Designing a minibinder against a Peptidase M15A domain

A binder for this site has to cover exposed leucine, valine and isoleucine side chains on neighboring helices while accommodating the charged and polar groups around them. The target was a Peptidase M15A C-terminal domain-containing protein from a marine sediment metagenome, and the binder was a helical protein of 91 residues. All structures and binding effects described here were predicted by computation, and none was measured experimentally.

Target sequence: MWRAKSERVNIGELHPQLRLALEKAGVLHDLLFGKPLIVTSGNDGRHSRTSRHYRNMAIDIRSWDKSELGQLTFHVILAQLAKEYDLAIFDERNRDKAPHWHLEIAD

Starting binder sequence: DEEEEDEGIRILVEFVLALKKSKDEEEYERLFKKNKKEFKERLEKRFEKIGKYDEEDYDKIDEAKDMLVDIFMNAPFGDLSEYIKKIKKLQ

A model of the two together, with the target as the first chain:
Amino acid sequence: MWRAKSERVNIGELHPQLRLALEKAGVLHDLLFGKPLIVTSGNDGRHSRTSRHYRNMAIDIRSWDKSELGQLTFHVILAQLAKEYDLAIFDERNRDKAPHWHLEIAD
Amino acid sequence: DEEEEDEGIRILVEFVLALKKSKDEEEYERLFKKNKKEFKERLEKRFEKIGKYDEEDYDKIDEAKDMLVDIFMNAPFGDLSEYIKKIKKLQ
Repeated sequence: MWRAKSERVNIGELHPQLRLALEKAGVLHDLLFGKPLIVTSGNDGRHSRTSRHYRNMAIDIRSWDKSELGQLTFHVILAQLAKEYDLAIFDERNRDKAPHWHLEIAD
Repeated sequence: DEEEEDEGIRILVEFVLALKKSKDEEEYERLFKKNKKEFKERLEKRFEKIGKYDEEDYDKIDEAKDMLVDIFMNAPFGDLSEYIKKIKKLQ
């Protein structure tokens, strides 16, 4: 299923559509990888002033705890879930610090 | 071991690649029906080997097997083509 990286991750007020997508992603992650999907950020941490994180409309999820094959595969899953729940997905795996996927409510 | 962590992914990759062998819609549907059952059985056996999940978790995982099938069967053909291209480069 899914798990927060730490107690500082704040998703208590997360947008319902994004929470539903996260729940499905978590179950699929256990099925494929046998371990929890890690949420690294919600309405916590430091983001740009207009960030959807501050509106409970975005989450960051860990990518680097999966092999390259696993990451390619899970990206397809996330893209399909994003279509189902009207989300935008941003691939931020090319960052040197804390590679992740960013999911947010579209529009 | 990384190979053990990727077993579920390899089962899925084998399923996706088997479907791509189809040459027309009729063969695609036949291969889908043939391979879907084995794919779900292999994933379930792999999940049972992990041994840390309870009955409630199994109810969710049972649904998740169908979700995986739907995701990869209904993904846009362009997205699947790019995925297959990328995973073949890794192997």

A script chose the mutations, always in the binder, and applied them to the running best, initially the starting design.

The first design carried Gly8Gln in helix 1, where glycine had grazed target Leu32. The predicted effect was negative. Glutamine found no lasting partner, and neighboring binder Ile9 lost its packing against target Leu32, Phe33 and Gly70, suggesting that the added side chain disturbed the seating of the helix.

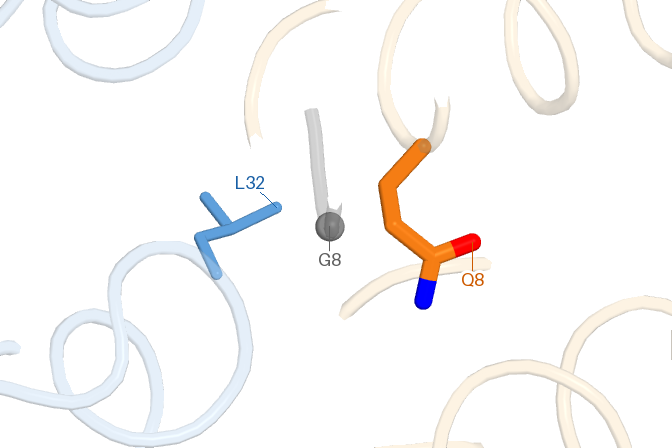
Gly8Gln is shown near target Leu32, with the old residue in gray, the new one in orange and the target in blue. Here and below, any dashes link polar atoms that lie close in one sampled model; the text follows the consensus of the predictions, so the two can differ.

Ile50Asn in helix 2 was paired with Phe72Met in helix 3. The isoleucine had brushed target Gly34, while the phenylalanine lay against target Val76 and Ile77. Computed binding went down. Asn50 remained peripheral and Met72 made no consistent contact. Losing the ring's hydrophobic cover was a plausible cause, although neither mutation was tested alone.

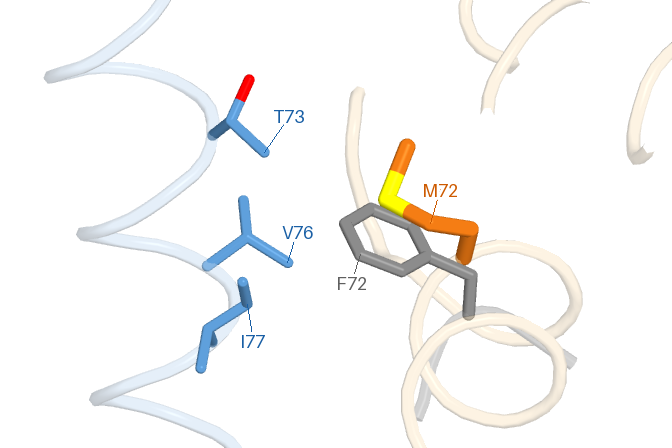
Phe72Met is shown with target Thr73, Val76 and Ile77.

Leu80Met changed a helix 4 residue that had no regular contact with the target. It was predicted to strengthen binding. Methionine rested against target Val76, probably because its longer, unbranched chain could reach a nonpolar surface that leucine could not. This design became the running best.

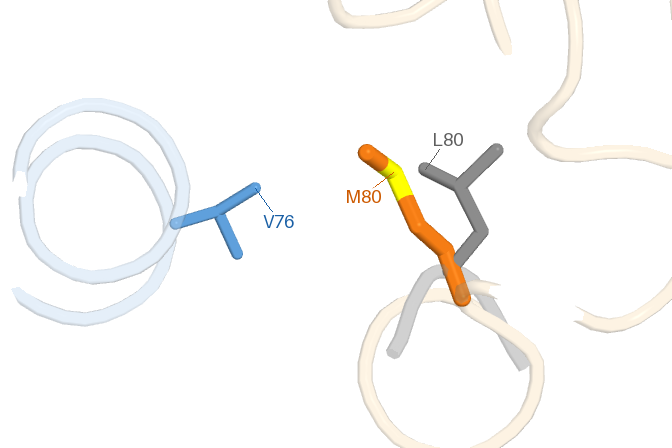
Leu80Met is shown beside target Val76.

The next design combined Ile61Val and Tyr83Leu. Ile61, in helix 3, had packed against target Leu31. Tyr83, in helix 4, had covered target Leu72, Thr73 and Val76 and hydrogen-bonded to Thr73. Computed binding fell sharply. Val61 only grazed Leu31, while Leu83 lost Val76 and the hydrogen bond. Both smaller side chains gave up contact, so either could have contributed.

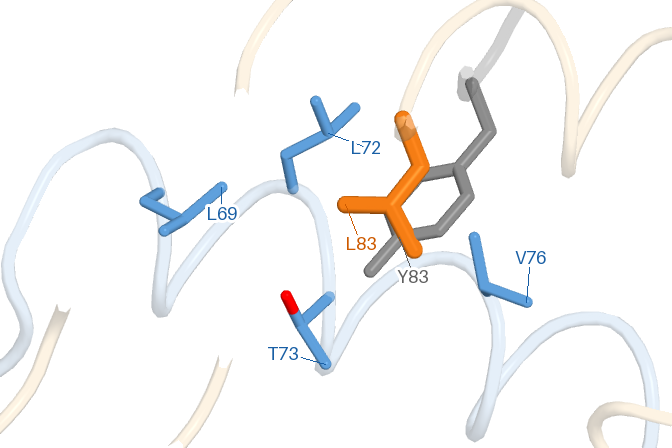
Tyr83Leu is shown with target Leu69, Leu72, Thr73 and Val76.

Met80Phe and Tyr83Thr together replaced the methionine on target Val76 and the tyrosine spanning target Leu72, Thr73 and Val76. The predicted effect was strongly negative. Both new residues made only glancing contacts. Threonine has a hydroxyl but was probably too short to place it as tyrosine did, though its effect could not be separated from that of Phe80.

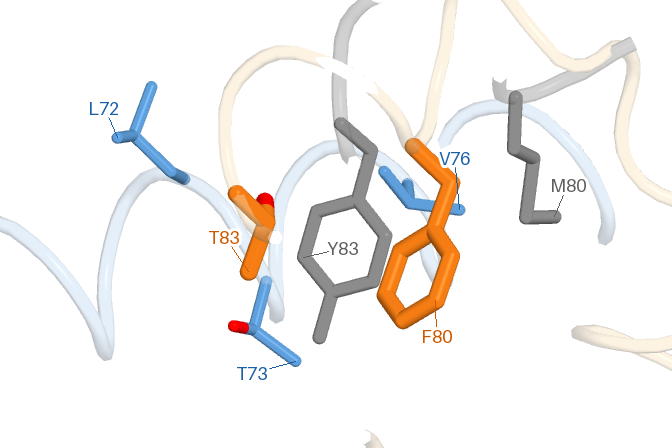
Tyr83Thr and Met80Phe are shown with target Leu72, Thr73 and Val76, with the old binder laid onto the new pose.

Tyr83Glu altered only that tyrosine, with its ring packing and its hydrogen bond to target Thr73. This was predicted to weaken binding greatly. Glutamate retained only the contact with target Val76. A carboxylate is costly to remove from water, and it likely made a poor substitute for an aromatic ring on this largely nonpolar patch.

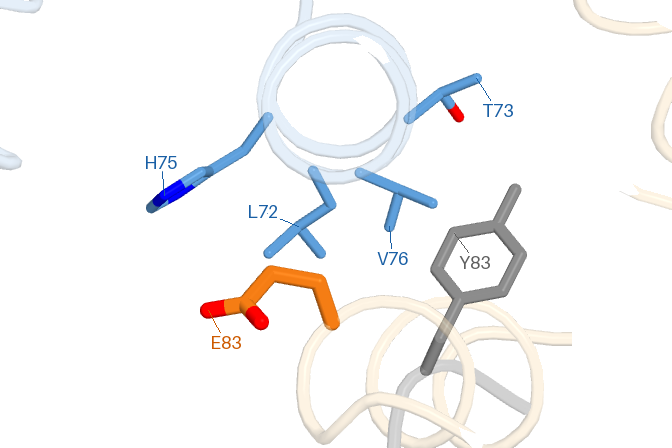
Tyr83Glu is shown with target Leu72, Thr73, His75 and Val76.

In helix 1, Glu5Asn replaced the salt-bridge partner of target Lys35. Computed binding was essentially unchanged, and the mutation was not kept. Asparagine lightly touched target Leu32 and Phe33. The salt bridge apparently added little, as is common where water competes for both charges.

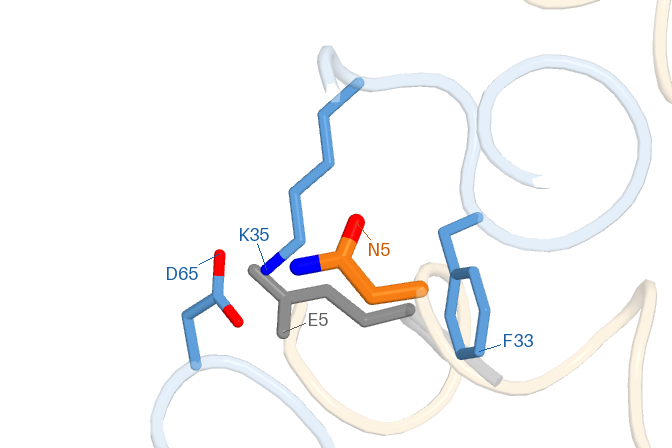
Glu5Asn is shown with target Phe33, Lys35 and Asp65.

Ile61Gly and Glu63Ser came together in helix 3, where the isoleucine lay against target Leu31 and the glutamate skimmed target Lys24. The pair had a negative predicted effect. Neither replacement held a target contact. Lost packing or glycine's tendency to loosen a helix could explain this, but a contribution from Ser63 remained possible.

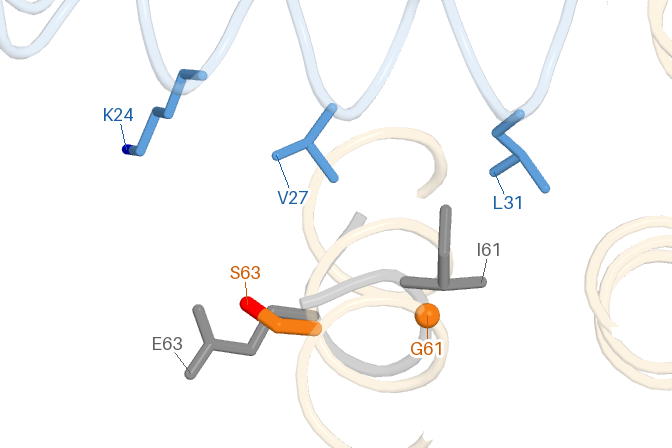
Ile61Gly and Glu63Ser are shown with target Lys24, Val27 and Leu31.

Another design joined Asp6Glu in helix 1 with Leu43Phe in helix 2. The aspartate had hydrogen-bonded to target Ser67, and the leucine had rested on target Leu31. Computed binding went down steeply. Glu6 had no stable partner in this model, Phe43 stayed on Leu31, and binder Tyr53 lost its packing against target Asp30. The larger ring may have crowded its surroundings, but the pairing left the cause uncertain.

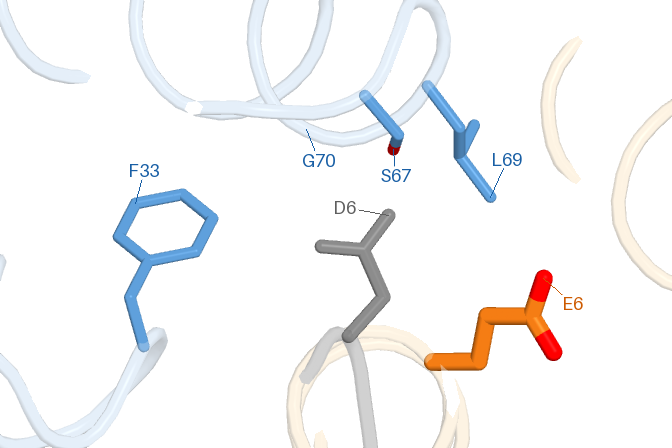
Asp6Glu is shown with target Phe33, Ser67, Leu69 and Gly70.

Ile9Val shortened a helix 1 side chain nestled among target Leu32, Phe33, Leu69, Gly70 and Thr73. The predicted effect was roughly neutral, so isoleucine stayed. Valine lost Leu32 but kept the rest, suggesting that a smaller branched hydrophobic residue filled the space adequately.

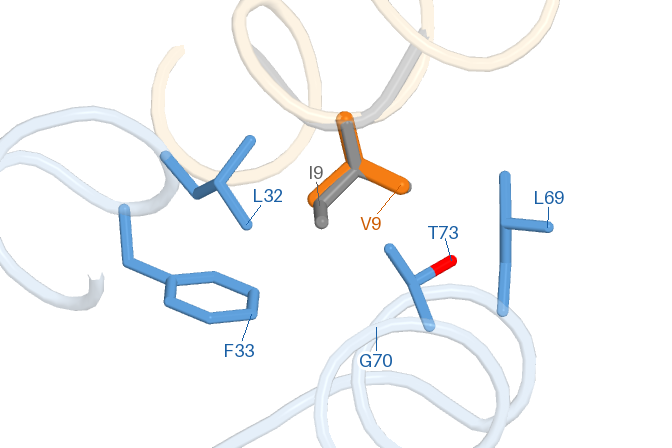
Ile9Val is shown among target Leu32, Phe33, Leu69, Gly70 and Thr73.

Ile50Met revisited the helix 2 residue that just reached target Gly34. Computed binding hardly moved, and the running best stood. Methionine packed more fully against Gly34, but a glycine at the rim probably offered little surface to bury.

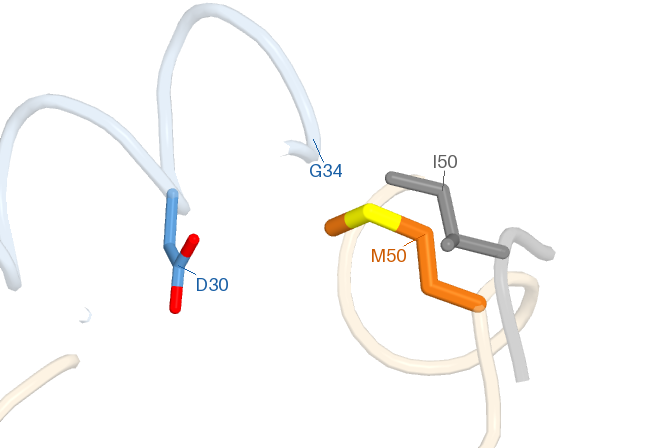
Ile50Met is shown with target Asp30 and Gly34.

Ile71Glu changed a helix 3 residue lying against target Ile77 and Gln80. The mutation was predicted to weaken binding. Glutamate kept Gln80 but exchanged Ile77 for target Val76. It remained in the interface, so the likely cost was putting a charge against hydrophobic side chains.

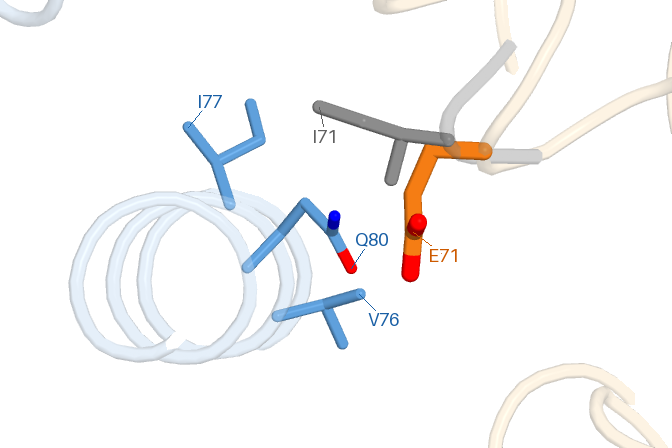
Ile71Glu is shown with target Val76, Ile77 and Gln80.

Arg46Val was made alongside Tyr53Ala. The arginine, in helix 2, had loosely bordered the target from Asp30 to Gly34. The tyrosine, in the following loop, had packed against Asp30 and hydrogen-bonded to it and to the Gly34 backbone. Computed binding dropped. Val46 only brushed target Leu31, Ala53 made no sustained contact, and helix 3 lost packing against target Met1 and Val27. Removing the tyrosine's interactions plausibly mattered, although the arginine could also have contributed.

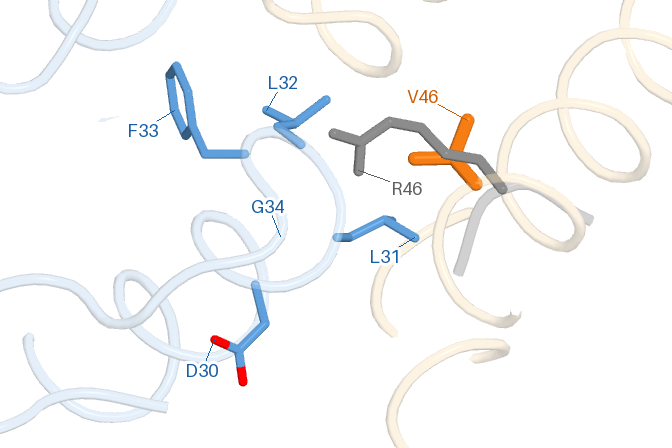
Arg46Val is shown with target Asp30, Leu31, Leu32, Phe33 and Gly34.

Leu43Met exchanged the helix 2 leucine that sat on target Leu31. No appreciable change in binding was predicted, and leucine was retained. Methionine held the same contact, presumably because it is similarly sized and flexible. Elsewhere, binder Glu5 replaced Asp6 as a hydrogen-bond partner for target Ser67.

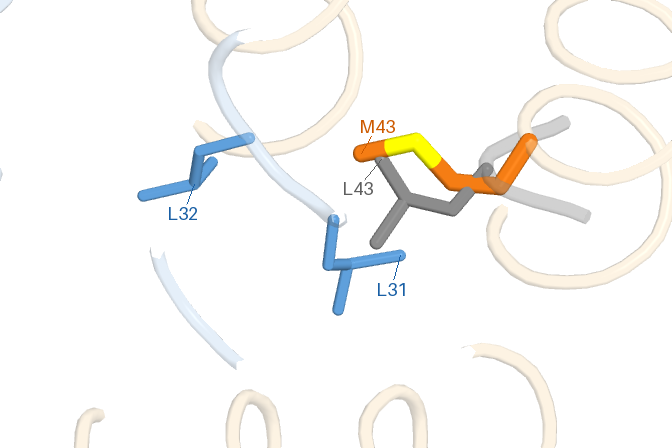
Leu43Met is shown with target Leu31 and Leu32.

Asp6Glu was then combined with Asn74Arg. The aspartate had hydrogen-bonded to target Ser67, while the asparagine in helix 3 had no regular target partner. The predicted effect was positive, and both mutations joined Met80 in the running best. Glu6 packed against target Phe33 and Ser67 and hydrogen-bonded to the serine's side chain and backbone. Binder Ile9 also gained a backbone hydrogen bond to target Leu32. Glutamate's extra reach may have helped, but it had not made these contacts alongside Phe43. Arg74 formed no lasting contact yet could have acted indirectly, so the credit belonged to the pair.

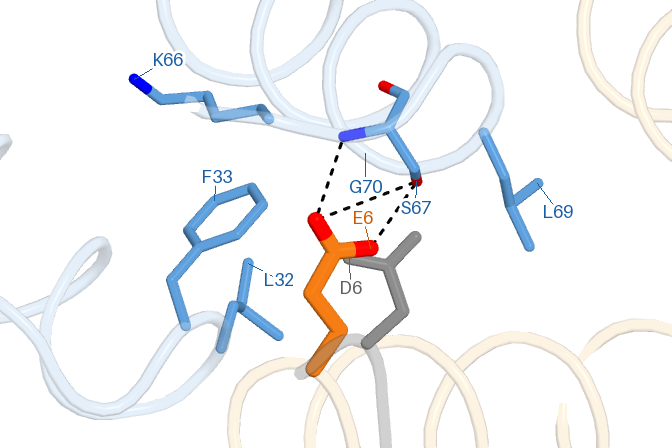
Asp6Glu is shown with target Leu32, Phe33, Lys66, Ser67, Leu69 and Gly70.

Gly8Ile and Ile61Phe followed. In the running best, Gly8 lightly touched target Leu31 and Leu32, and Ile61 now only grazed target Val27 and Leu31. Computed binding went down by a large margin. Ile8 packed against Leu32 and Phe61 against target Asp30 and Leu31, but binder Glu6 and Ile9 lost their hydrogen bonds to the target backbone. Bulk at position 8 may have displaced helix 1, though this design alone could not separate the mutations.

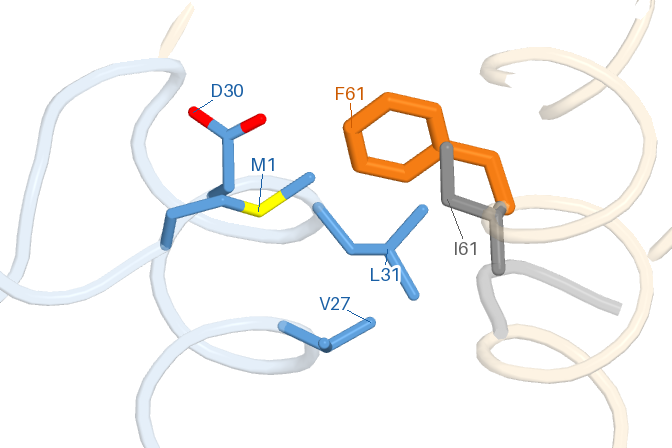
Ile61Phe is shown with target Met1, Val27, Asp30 and Leu31.

Lys65Leu replaced a helix 3 lysine that leaned on target Leu31. Its predicted effect was strongly negative. Leucine still met Leu31, but the binder shifted on the target, and its Glu6 gave up the hydrogen bonds with target Ser67 to Glu5. The local contact did not explain the shift or the size of the loss.

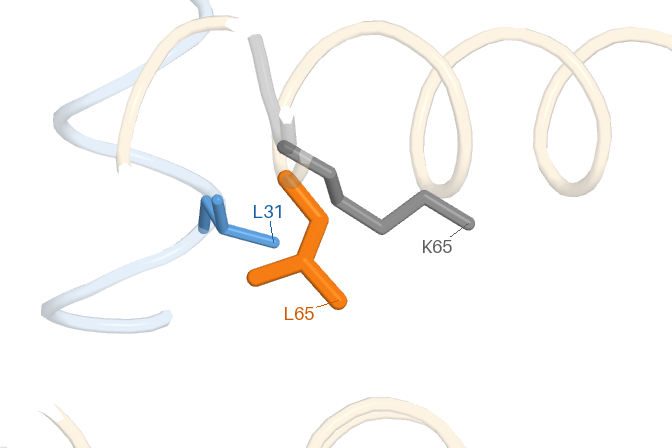
Lys65Leu is shown beside target Leu31.

Glu4Val altered a residue near the start of helix 1 with no persistent target contact. Computed binding stayed about level, and the mutation was not carried forward. Valine found no partner either, consistent with a position outside the interface.

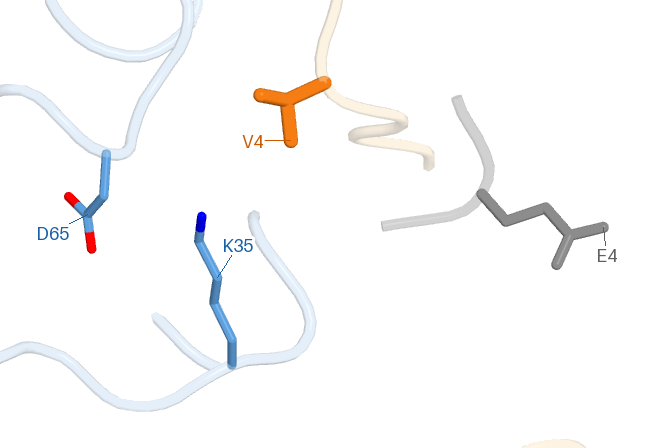
Glu4Val is shown with target Lys35 and Asp65, with the old binder laid onto the new pose.

Ile61Phe was also made alone, replacing the isoleucine that skimmed target Val27 and Leu31. The predicted effect was about neutral, leaving the running best in place. The ring spread across target Met1, Val27, Asp30 and Leu31, so broader contact brought no evident benefit. Its tolerance here implicated Gly8Ile, alone or in combination, in the earlier pair's large loss.

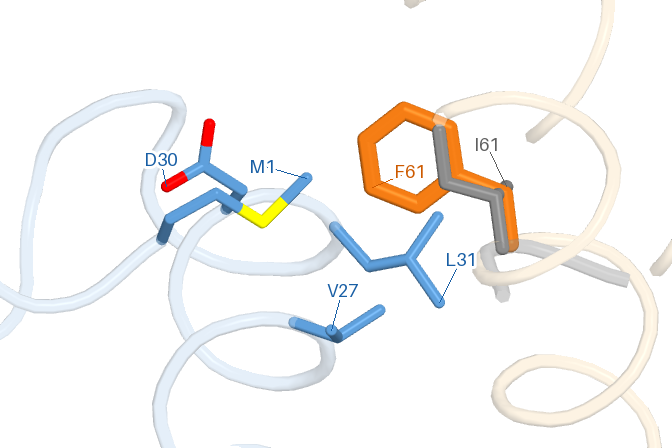
Ile61Phe is shown among target Met1, Val27, Asp30 and Leu31.

The best design overall carried Asp6Glu, Asn74Arg and Leu80Met. It was predicted to bind more strongly than the starting design, and its interface was modelled with confidence.

Final binder sequence: DEEEEEEGIRILVEFVLALKKSKDEEEYERLFKKNKKEFKERLEKRFEKIGKYDEEDYDKIDEAKDMLVDIFMRAPFGDMSEYIKKIKKLQ

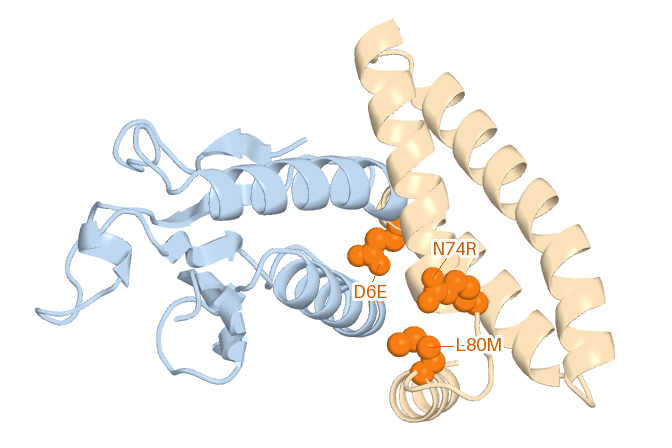
The final complex is shown with the target in pale blue, the binder in pale orange and the side chains that differ from the start as orange spheres.

The predictions favor hydrophobic cover over the target helix bearing Leu72, Thr73, Val76 and Ile77. On the binder, that means tyrosine at 83 for both packing and a hydrogen bond, methionine at 80 for reach, a nonpolar residue at 71 and probably phenylalanine at 72. Around target Leu31 and Leu32 they allow more latitude, accepting isoleucine or valine at binder position 9, leucine or methionine at 43, and isoleucine or phenylalanine at 61. Binder Phe47 and Leu68 also pack in this region but were never varied.

At the polar edges, the predictions favor binder Glu6 reaching target Ser67, in the company of Arg74, and keeping binder Arg46 and Tyr53, although that evidence came from paired mutations. They argue against putting glutamate at binder position 71 or 83, exchanging Lys65 for leucine, or adding a bulky side chain in place of Gly8.